# Designing a minibinder for translation initiation factor IF-3

The target is translation initiation factor IF-3 from Bacteria candidate phyla.

Target sequence: MRIHRHRVRKPRLDIQQYRVNHRIKAEQVRVVGAEGEALGVMTPEEAIALAEQKEMDLVEVSPKAEPPVCKILDYGQFKYQKEKEAKKRKAQSAEVEIKGIRLSVRIGIGDRDVRLKQALKFLEKGDKVKVELPLRGREKAHRDVAQNVMEQFLTLIKETYPVRLEQEIKYQGGRITMIVARI

Starting minibinder sequence: GPKTPDEREELYYKYLGPFIAIAEKRGLNPNLFLPEFKRMFDEFIAAGGSEEVNSEDFVREQEEFLAAQ

Here is the predicted structure of the unmutated complex.
Amino acid sequence: MRIHRHRVRKPRLDIQQYRVNHRIKAEQVRVVGAEGEALGVMTPEEAIALAEQKEMDLVEVSPKAEPPVCKILDYGQFKYQKEKEAKKRKAQSAEVEIKGIRLSVRIGIGDRDVRLKQALKFLEKGDKVKVELPLRGREKAHRDVAQNVMEQFLTLIKETYPVRLEQEIKYQGGRITMIVARI
Amino acid sequence: GPKTPDEREELYYKYLGPFIAIAEKRGLNPNLFLPEFKRMFDEFIAAGGSEEVNSEDFVREQEEFLAAQ
């Protein structure tokens, strides 16, 4: 039977690693309860015994303190709650919307300014803006004109907000597009 | 300031330890002052505090608070 080496990882949640119970190396630790209440300074062995009396774990929540601060808690539940919080943060950042704005090669200043006001309103709300400029017929041979329209629109946005291009200006599928986000 | 909730929590306990120690050295029950410590810490973080920013001011504020008790 061949041992298949699996890919090392899928993207993982960013969860802090903690020293727990006998992994705690300090000679003395400051022990706190669930709300931070002081329970004293003692050896890790004494602290573990206290945690075991409560059917819990000793977790080194601040290794940088002197002495290190350890908290008595249920580590399985603690780890589960940290994973849940990390998933929620990741899901919330994925709820940012991308709003579409359409231009044309021959757009007049009045219509461009209407589109600009819409783009600025979306950016004010925290949304990203996808700007599309479709090319029709012979316009496909003159991408430089469309590029200039897109670049000028970006410049006008920058007069109001510091922005970055999440997607650089590119030609695809008969249109020039960019995605703009606030810094 | 701390960039993640985990960094914020670790920083909280880093400063809580000395706060408890100072209170005990002064003969105070530190558990009576946890709400005020939390409020001072929240203000420190809201003002952009970190291990590199305003740390000494925050420690001095804690010492002054406990000395006044």

Every structure and change in binding described here is a computational prediction, not a laboratory observation.

## The surface around target Arg30 and Gly36

Q: In round 1, the binder's Glu24, on helix 1, forms a salt bridge with target Arg30. What does the substitution p.Glu24Gln do?

A: The variant is predicted to bind more weakly, so the starting sequence remains the working design. No reliable bound structure emerges. Glutamine has nearly the shape of glutamate but no charge, which suggests that the attraction to Arg30 matters.

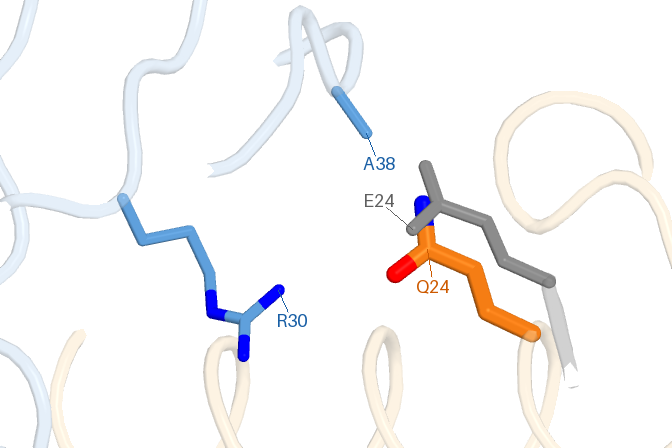
The p.Glu24Gln site, with the old side chain in gray, the new one in orange, and target Arg30 and Ala38 in blue. Here and below, any dashes link polar atoms that lie close in one sampled model; only those that persist from model to model count as bonds in the text.

Q: Round 2 combines p.Lys14Ser and p.Ile20Gln on helix 1. Lys14 makes a backbone hydrogen bond to target Ser62, while Ile20 rests against target Arg30 and Ala38. How does the pair fare?

A: It is predicted to stabilize the complex, and both substitutions enter the working design. Gln20 keeps the packing and adds hydrogen bonds to target Arg30 and the Gly36 backbone. Ser14 only grazes Ser62, and binder Leu34 loses contact with target Glu37. The new hydrogen bonds may help, but neither substitution is tested alone.

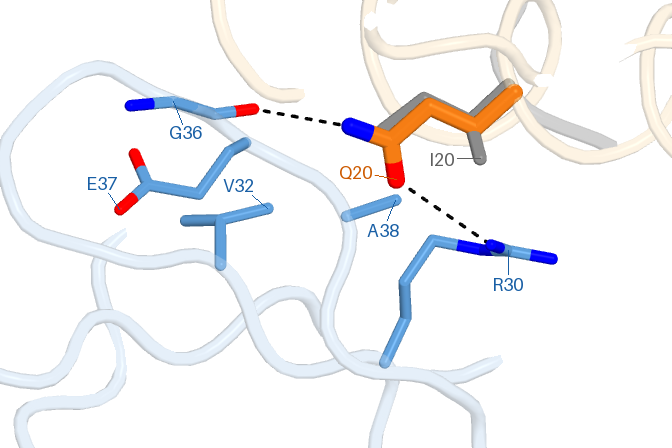
The p.Ile20Gln site beside target Arg30, Gly36 and Ala38.

Q: Binder Leu34, on helix 2, lies against target Gly36, and binder Glu51, in a loop, just reaches target Lys64. What follows from p.Leu34Phe and p.Glu51Leu in round 3?

A: This design is predicted to bind far more weakly and is set aside. Its placement on the target is uncertain. Packing against a glycine means lying close to its backbone, so the larger ring may lack room, though the lost charge could also contribute.

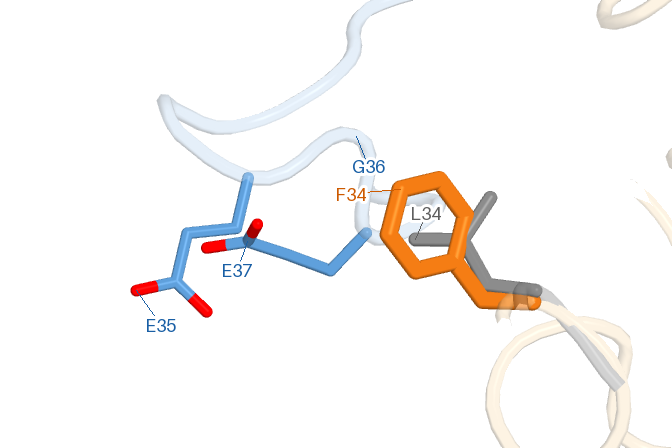
The p.Leu34Phe site with target Glu35, Gly36 and Glu37.

Q: Round 4 brings p.Gln20Trp and p.Lys38Arg. Gln20 hydrogen-bonds to target Arg30 and Gly36 and packs against Arg30 and Ala38, while Lys38, on helix 2, brushes target Glu35. What is the effect?

A: The pair is predicted to destabilize the complex severely and is dropped. There is no dependable structure to inspect. Since arginine preserves lysine's charge, the bulky tryptophan seems the likelier cause.

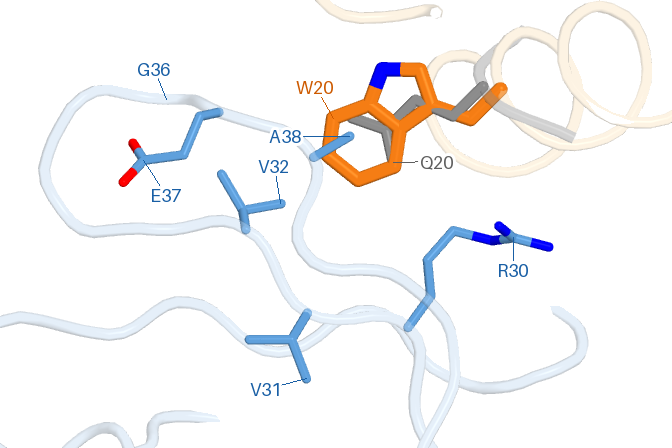
The p.Gln20Trp site among target Arg30, Val32, Gly36 and Ala38.

Q: Round 5 starts from those same contacts and pairs p.Gln20Trp with p.Lys38Glu, reversing the charge near target Glu35. What happens?

A: Again the variant is predicted to bind far more weakly, and the working design stands. Trp20 lies across target Arg30, Val32, Glu37 and Ala38 without glutamine's hydrogen bonds, and Glu38 makes no lasting contact. Binder Tyr13 gains packing with target Val32 but loses its hydrogen bond to Lys71. Tryptophan is common to both rounds, so its bulk may be shifting helix 1.

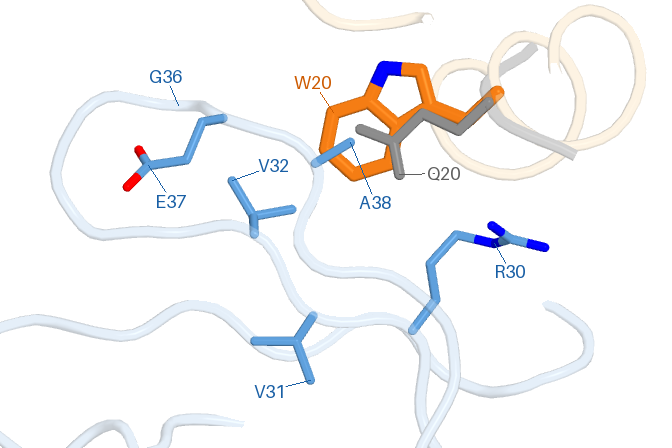
The p.Gln20Trp site with target Arg30, Val32, Glu37 and Ala38.

Q: Binder Gly17, on helix 1, lightly touches target Arg30 and Val69. Binder Asn31, on helix 2, packs against target Glu37 and Ala38 and hydrogen-bonds to the Ala38 backbone. How do p.Gly17Asp and p.Asn31Phe fare in round 6?

A: Together they are predicted to destabilize the complex greatly, and neither is kept. No clear binding arrangement is found. Both add bulk close to the target, so crowding at either site is plausible.

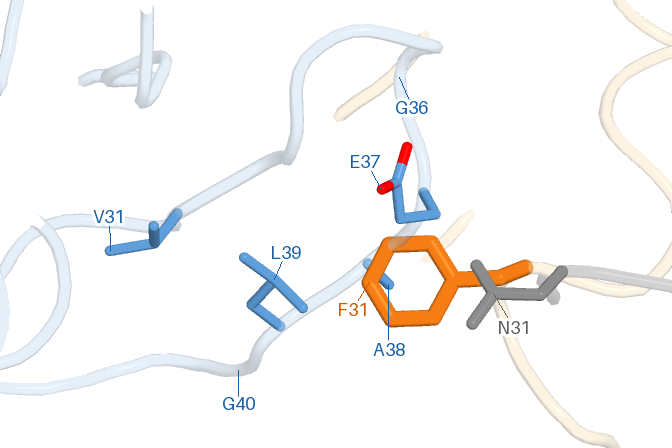
The p.Asn31Phe variant laid onto the earlier design's pose, near target Gly36, Glu37 and Ala38.

## Helix 1 and the surfaces near target Lys82, Val61 and Lys64

Q: Binder Glu9 forms a salt bridge with Lys82 on a target helix. What does p.Glu9Ile do in round 7?

A: The variant is predicted to bind far more weakly, so Glu9 stays. Although the complex cannot be modelled with confidence, the likely cost is the salt bridge, since isoleucine offers nothing to a lysine's positive charge.

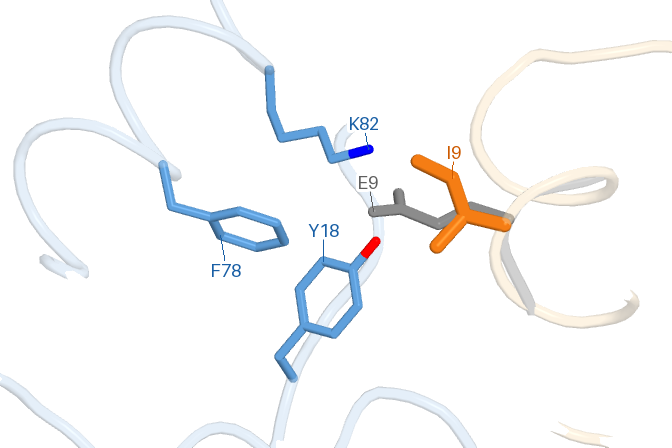
The p.Glu9Ile variant overlaid on the earlier design's pose, with target Tyr18, Phe78 and Lys82.

Q: Round 8 returns to binder Ser14, which has only a glancing contact with target Ser62. What comes of p.Ser14Tyr?

A: It is predicted to stabilize the complex and joins the working design. Tyr14 packs against target Lys64 and Ala65 and makes a backbone hydrogen bond to Ser62, while binder Tyr13 picks up target Val32. The ring probably covers a stretch of target loop that serine is too short to reach.

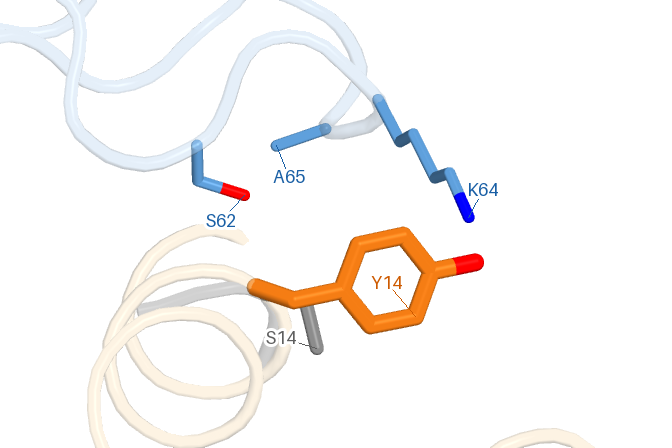
The p.Ser14Tyr site beside target Ser62, Lys64 and Ala65.

Q: Binder Asp6 forms salt bridges with target Lys82 and Arg89, close to the like-charged Glu85. Binder Gln20 hydrogen-bonds to target Arg30 and Gly36. What do p.Asp6Pro and p.Gln20Ile do in round 9?

A: The resulting design is predicted to bind much more weakly and is discarded. Pro6 merely rests against Arg89, Ile20 keeps packing but no hydrogen bonds, and binder Tyr13 loses target Val32. Losing the aspartate's salt bridges is a plausible cause, although this round cannot separate the substitutions.

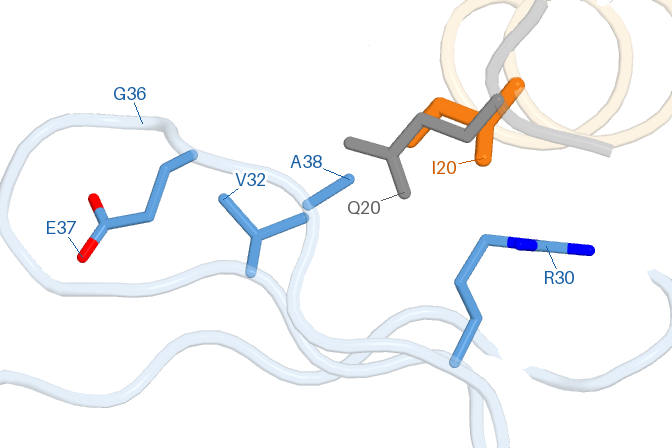
The p.Gln20Ile site with target Arg30, Gly36 and Ala38.

Q: Round 10 makes p.Tyr13Ile and p.Leu34Asn. Tyr13 sits on Val32, Val61 and Val69 of the target's strands and hydrogen-bonds to its Lys71, while Leu34 meets target Gly36. How does the complex respond?

A: The substitutions are predicted to destabilize it strongly, and the working design is unchanged. No trustworthy structure results. Isoleucine lacks tyrosine's reach and hydroxyl, and asparagine replaces a nonpolar contact with a polar group, so either could be responsible.

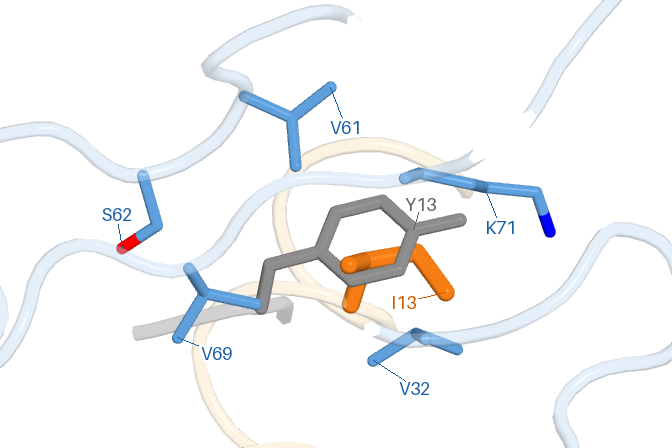
The p.Tyr13Ile site among target Val32, Val61, Val69 and Lys71.

Q: Neither binder Pro18, on helix 1, nor binder Gln62, on helix 3, touches the target consistently. What do p.Pro18Ile and p.Gln62Met do in round 11?

A: This variant is predicted to bind more tightly and becomes the working design. The contacts do not explain why: neither new residue engages the target steadily, and binder Tyr14 loses its backbone hydrogen bond to target Ser62. Removing a proline might steady helix 1, but the methionine could matter too.

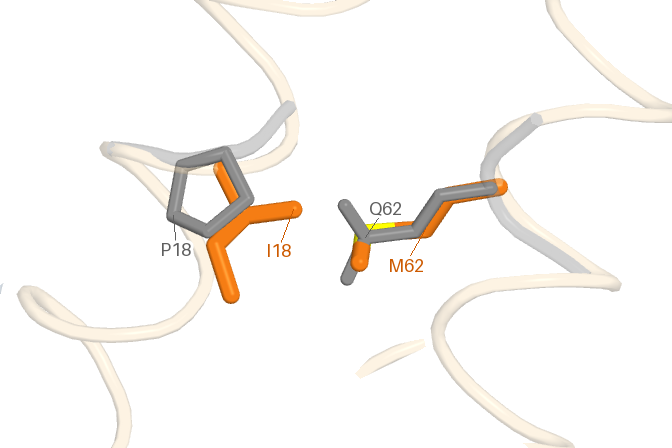
The p.Pro18Ile and p.Gln62Met sites, with no target residue close enough to draw.

Q: In the working design, loop residue Glu51 forms a salt bridge with target Lys64. What does round 12 show for p.Glu51Trp?

A: Predicted binding is about the same, and Glu51 is retained. Trp51 leans on Lys64, binder Glu10 gains packing with target Ser62, and binder Tyr14 recovers its backbone hydrogen bond there. These contacts may offset the lost salt bridge, or that bridge may contribute little.

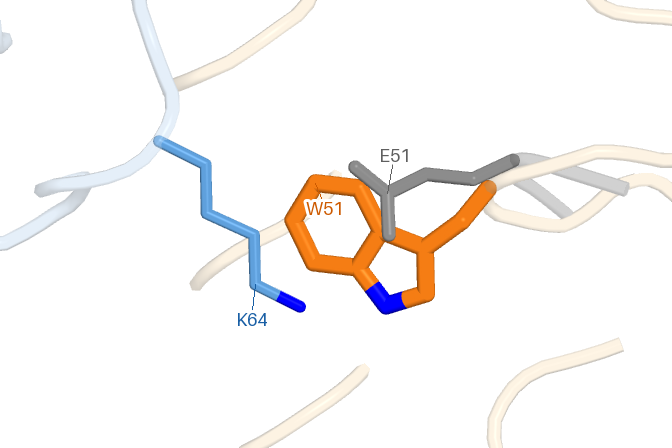
The p.Glu51Trp site next to target Lys64.

Q: Binder Tyr13 now packs against target Val32, Val61, Val69 and Lys71, and hydrogen-bonds to that lysine. How does p.Tyr13Glu fare in round 13?

A: It is predicted to destabilize the complex severely and is not adopted. The binder has no well-defined position. Glutamate could in principle pair with Lys71, but burying a charge against valines is probably costly, as is losing the ring.

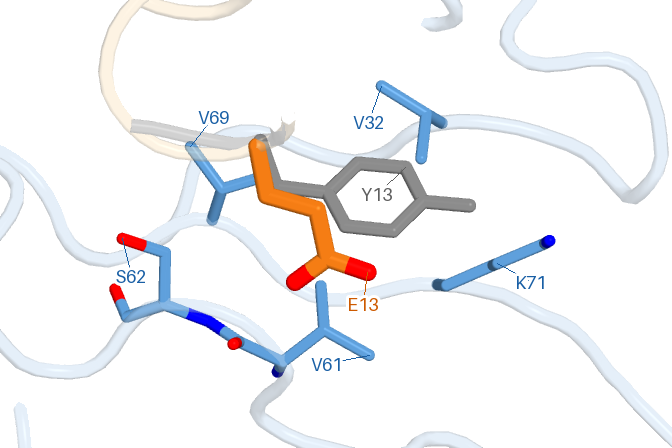
The p.Tyr13Glu variant laid onto the earlier design's pose, with target Val32, Val61, Val69 and Lys71.

## The target's strands and neighbouring loops

Q: Round 14 combines p.Gln20Arg and p.Glu51Gln. Gln20 hydrogen-bonds to target Arg30 and Gly36, and Glu51 pairs with target Lys64. What is the result?

A: The design is predicted to bind far more weakly and is left behind, without a reliable bound structure. Arg20 would put a long, positive side chain beside target Arg30. Repulsion or crowding there seems likelier than trouble at binder position 51, which tolerates losing its charge in round 12.

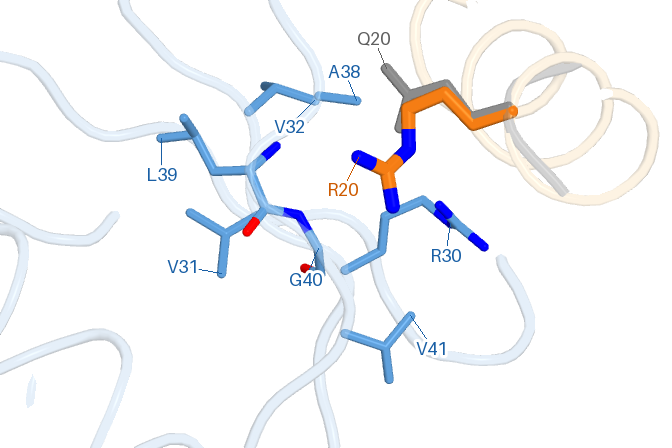
The p.Gln20Arg variant overlaid on the earlier design's pose, near target Arg30, Val32 and Ala38.

Q: In round 15, p.Tyr13His changes the ring that covers the target's valines and hydrogen-bonds to its Lys71. How does histidine compare?

A: It is predicted to destabilize the complex greatly, so Tyr13 remains. The new contacts cannot be assigned with confidence. Histidine is aromatic but smaller and more polar, suggesting that this site needs tyrosine's broad nonpolar face, its far-reaching hydroxyl, or both.

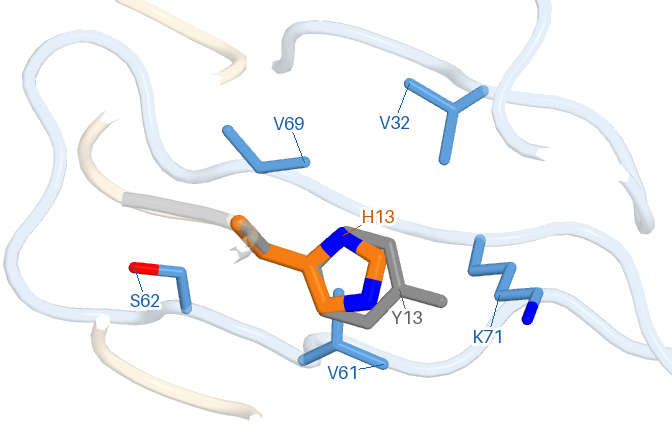
The p.Tyr13His variant placed on the earlier design's pose, among target Val32, Val61, Val69 and Lys71.

Q: Binder Asn31 touches target Glu37 and Ala38, hydrogen-bonding to the latter's backbone, and binder Glu51 pairs with target Lys64. What do p.Asn31Leu and p.Glu51Leu do in round 16?

A: The variant is predicted to bind about as tightly, and the working design stays. Leu31 packs against target Gly36, and Leu51 skims Lys64. Binder Glu10 gains packing with target Ser62 and Pro63 and a backbone hydrogen bond to Ser62. Meanwhile, binder Tyr13 loses target Val32 and its hydrogen bond to Lys71, and binder Gln20 loses its bond to target Arg30. Gains and losses may cancel. Tolerance of Leu51 here also points toward Phe34 as the problem in round 3.

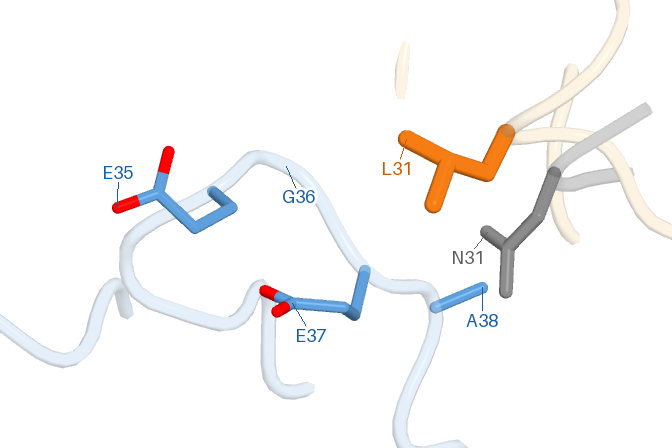
The p.Asn31Leu site beside target Gly36, Glu37 and Ala38.

Q: Round 17 introduces p.Glu10Met and p.Glu24Asp on helix 1. Glu10 lightly touches target Gln16 and the stretch from Val61 to Lys64, while Glu24 pairs with target Arg30. What happens?

A: The pair is predicted to destabilize the complex strongly and is rejected. Met10 makes only faint contacts, Asp24 keeps the salt bridge, and binder Asp6 gains a hydrogen bond to the target's Gln16 backbone. However, binder Tyr13 and Gln20 lose their hydrogen bonds to target Lys71 and Arg30, respectively, and binder Leu34 leaves target Gly36. The shorter aspartate may pull the helix out of position, though methionine could equally be responsible.

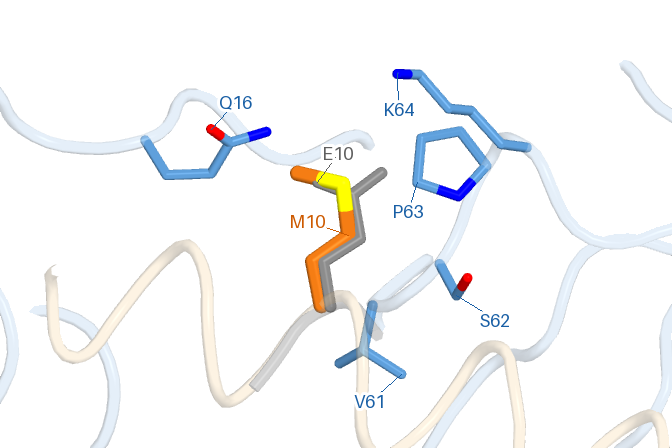
The p.Glu10Met site with target Gln16, Val61 and Ser62.

Q: Round 18 pairs p.Gln20Ile with p.Pro35Ala. Gln20 has its hydrogen bonds to target Arg30 and Gly36, while Pro35, on helix 2, has no persistent target contact. How does this combination fare?

A: The complex is predicted to be about as stable, and neither substitution is carried forward. Ile20 packs against target Arg30 and Ala38, while binder Pro5 and Leu34 gain contacts with target Arg89 and Glu37, respectively. Glutamine's hydrogen bonds appear dispensable here, which makes p.Asp6Pro the likelier culprit in round 9.

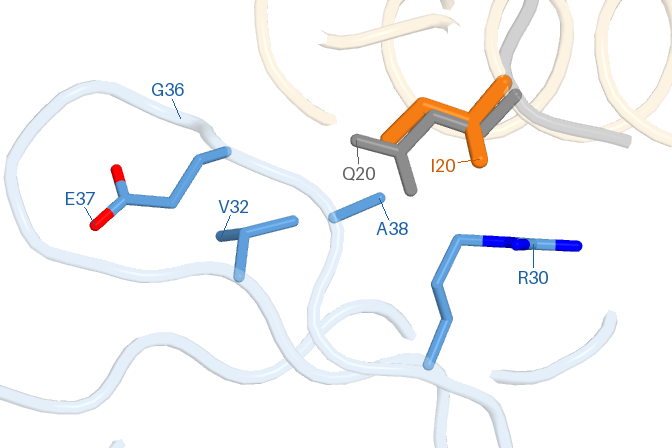
The p.Gln20Ile site near target Arg30, Val32, Gly36 and Ala38.

## The whole interface

The best design is the working design from round 11, which is predicted to bind far more tightly than the start. It carries p.Lys14Tyr, p.Pro18Ile, p.Ile20Gln and p.Gln62Met.

Final sequence: GPKTPDEREELYYYYLGIFQAIAEKRGLNPNLFLPEFKRMFDEFIAAGGSEEVNSEDFVREMEEFLAAQ

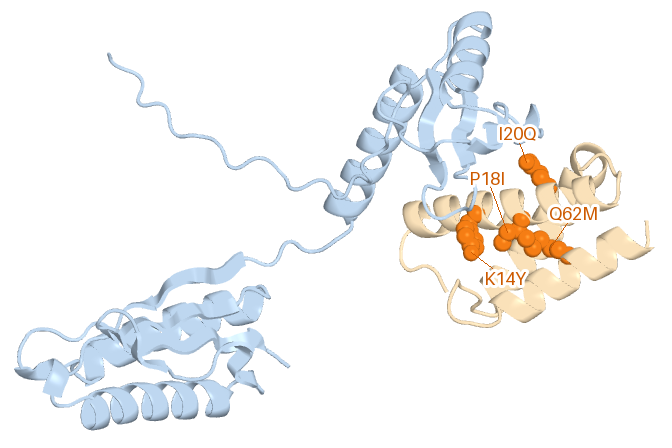
The final complex, with the target in pale blue, the binder in pale orange and the side chains that differ from the start as orange spheres.

The predictions favor a binder whose helix 1 presents an aromatic centre flanked by acidic side chains. Tyr13 covers the target's Val32, Val61 and Val69 and reaches its Lys71, while binder Tyr14 lies against the target loop at Lys64 and Ala65. On one side, binder Glu9 pairs with target Lys82, and on the other, binder Glu24 pairs with target Arg30. Single substitutions support each of these choices. Binder Asp6, facing target Lys82 and Arg89, probably helps too.

Paired substitutions suggest that binder position 20 suits a medium-sized, uncharged residue such as glutamine or isoleucine, and that position 34 suits leucine. Position 51 is more permissive, accepting tryptophan alone or leucine alongside Leu31. Ile18 and Met62 are favored together despite making no steady target contact.

The predictions argue against removing the binder's charge at position 9 or 24, or putting a smaller or charged residue at 13. Less certainly, because these come with other substitutions, they also disfavor proline at 6, tryptophan or arginine at 20, phenylalanine at 34, and the pairs Asp17 with Phe31 and Met10 with Asp24.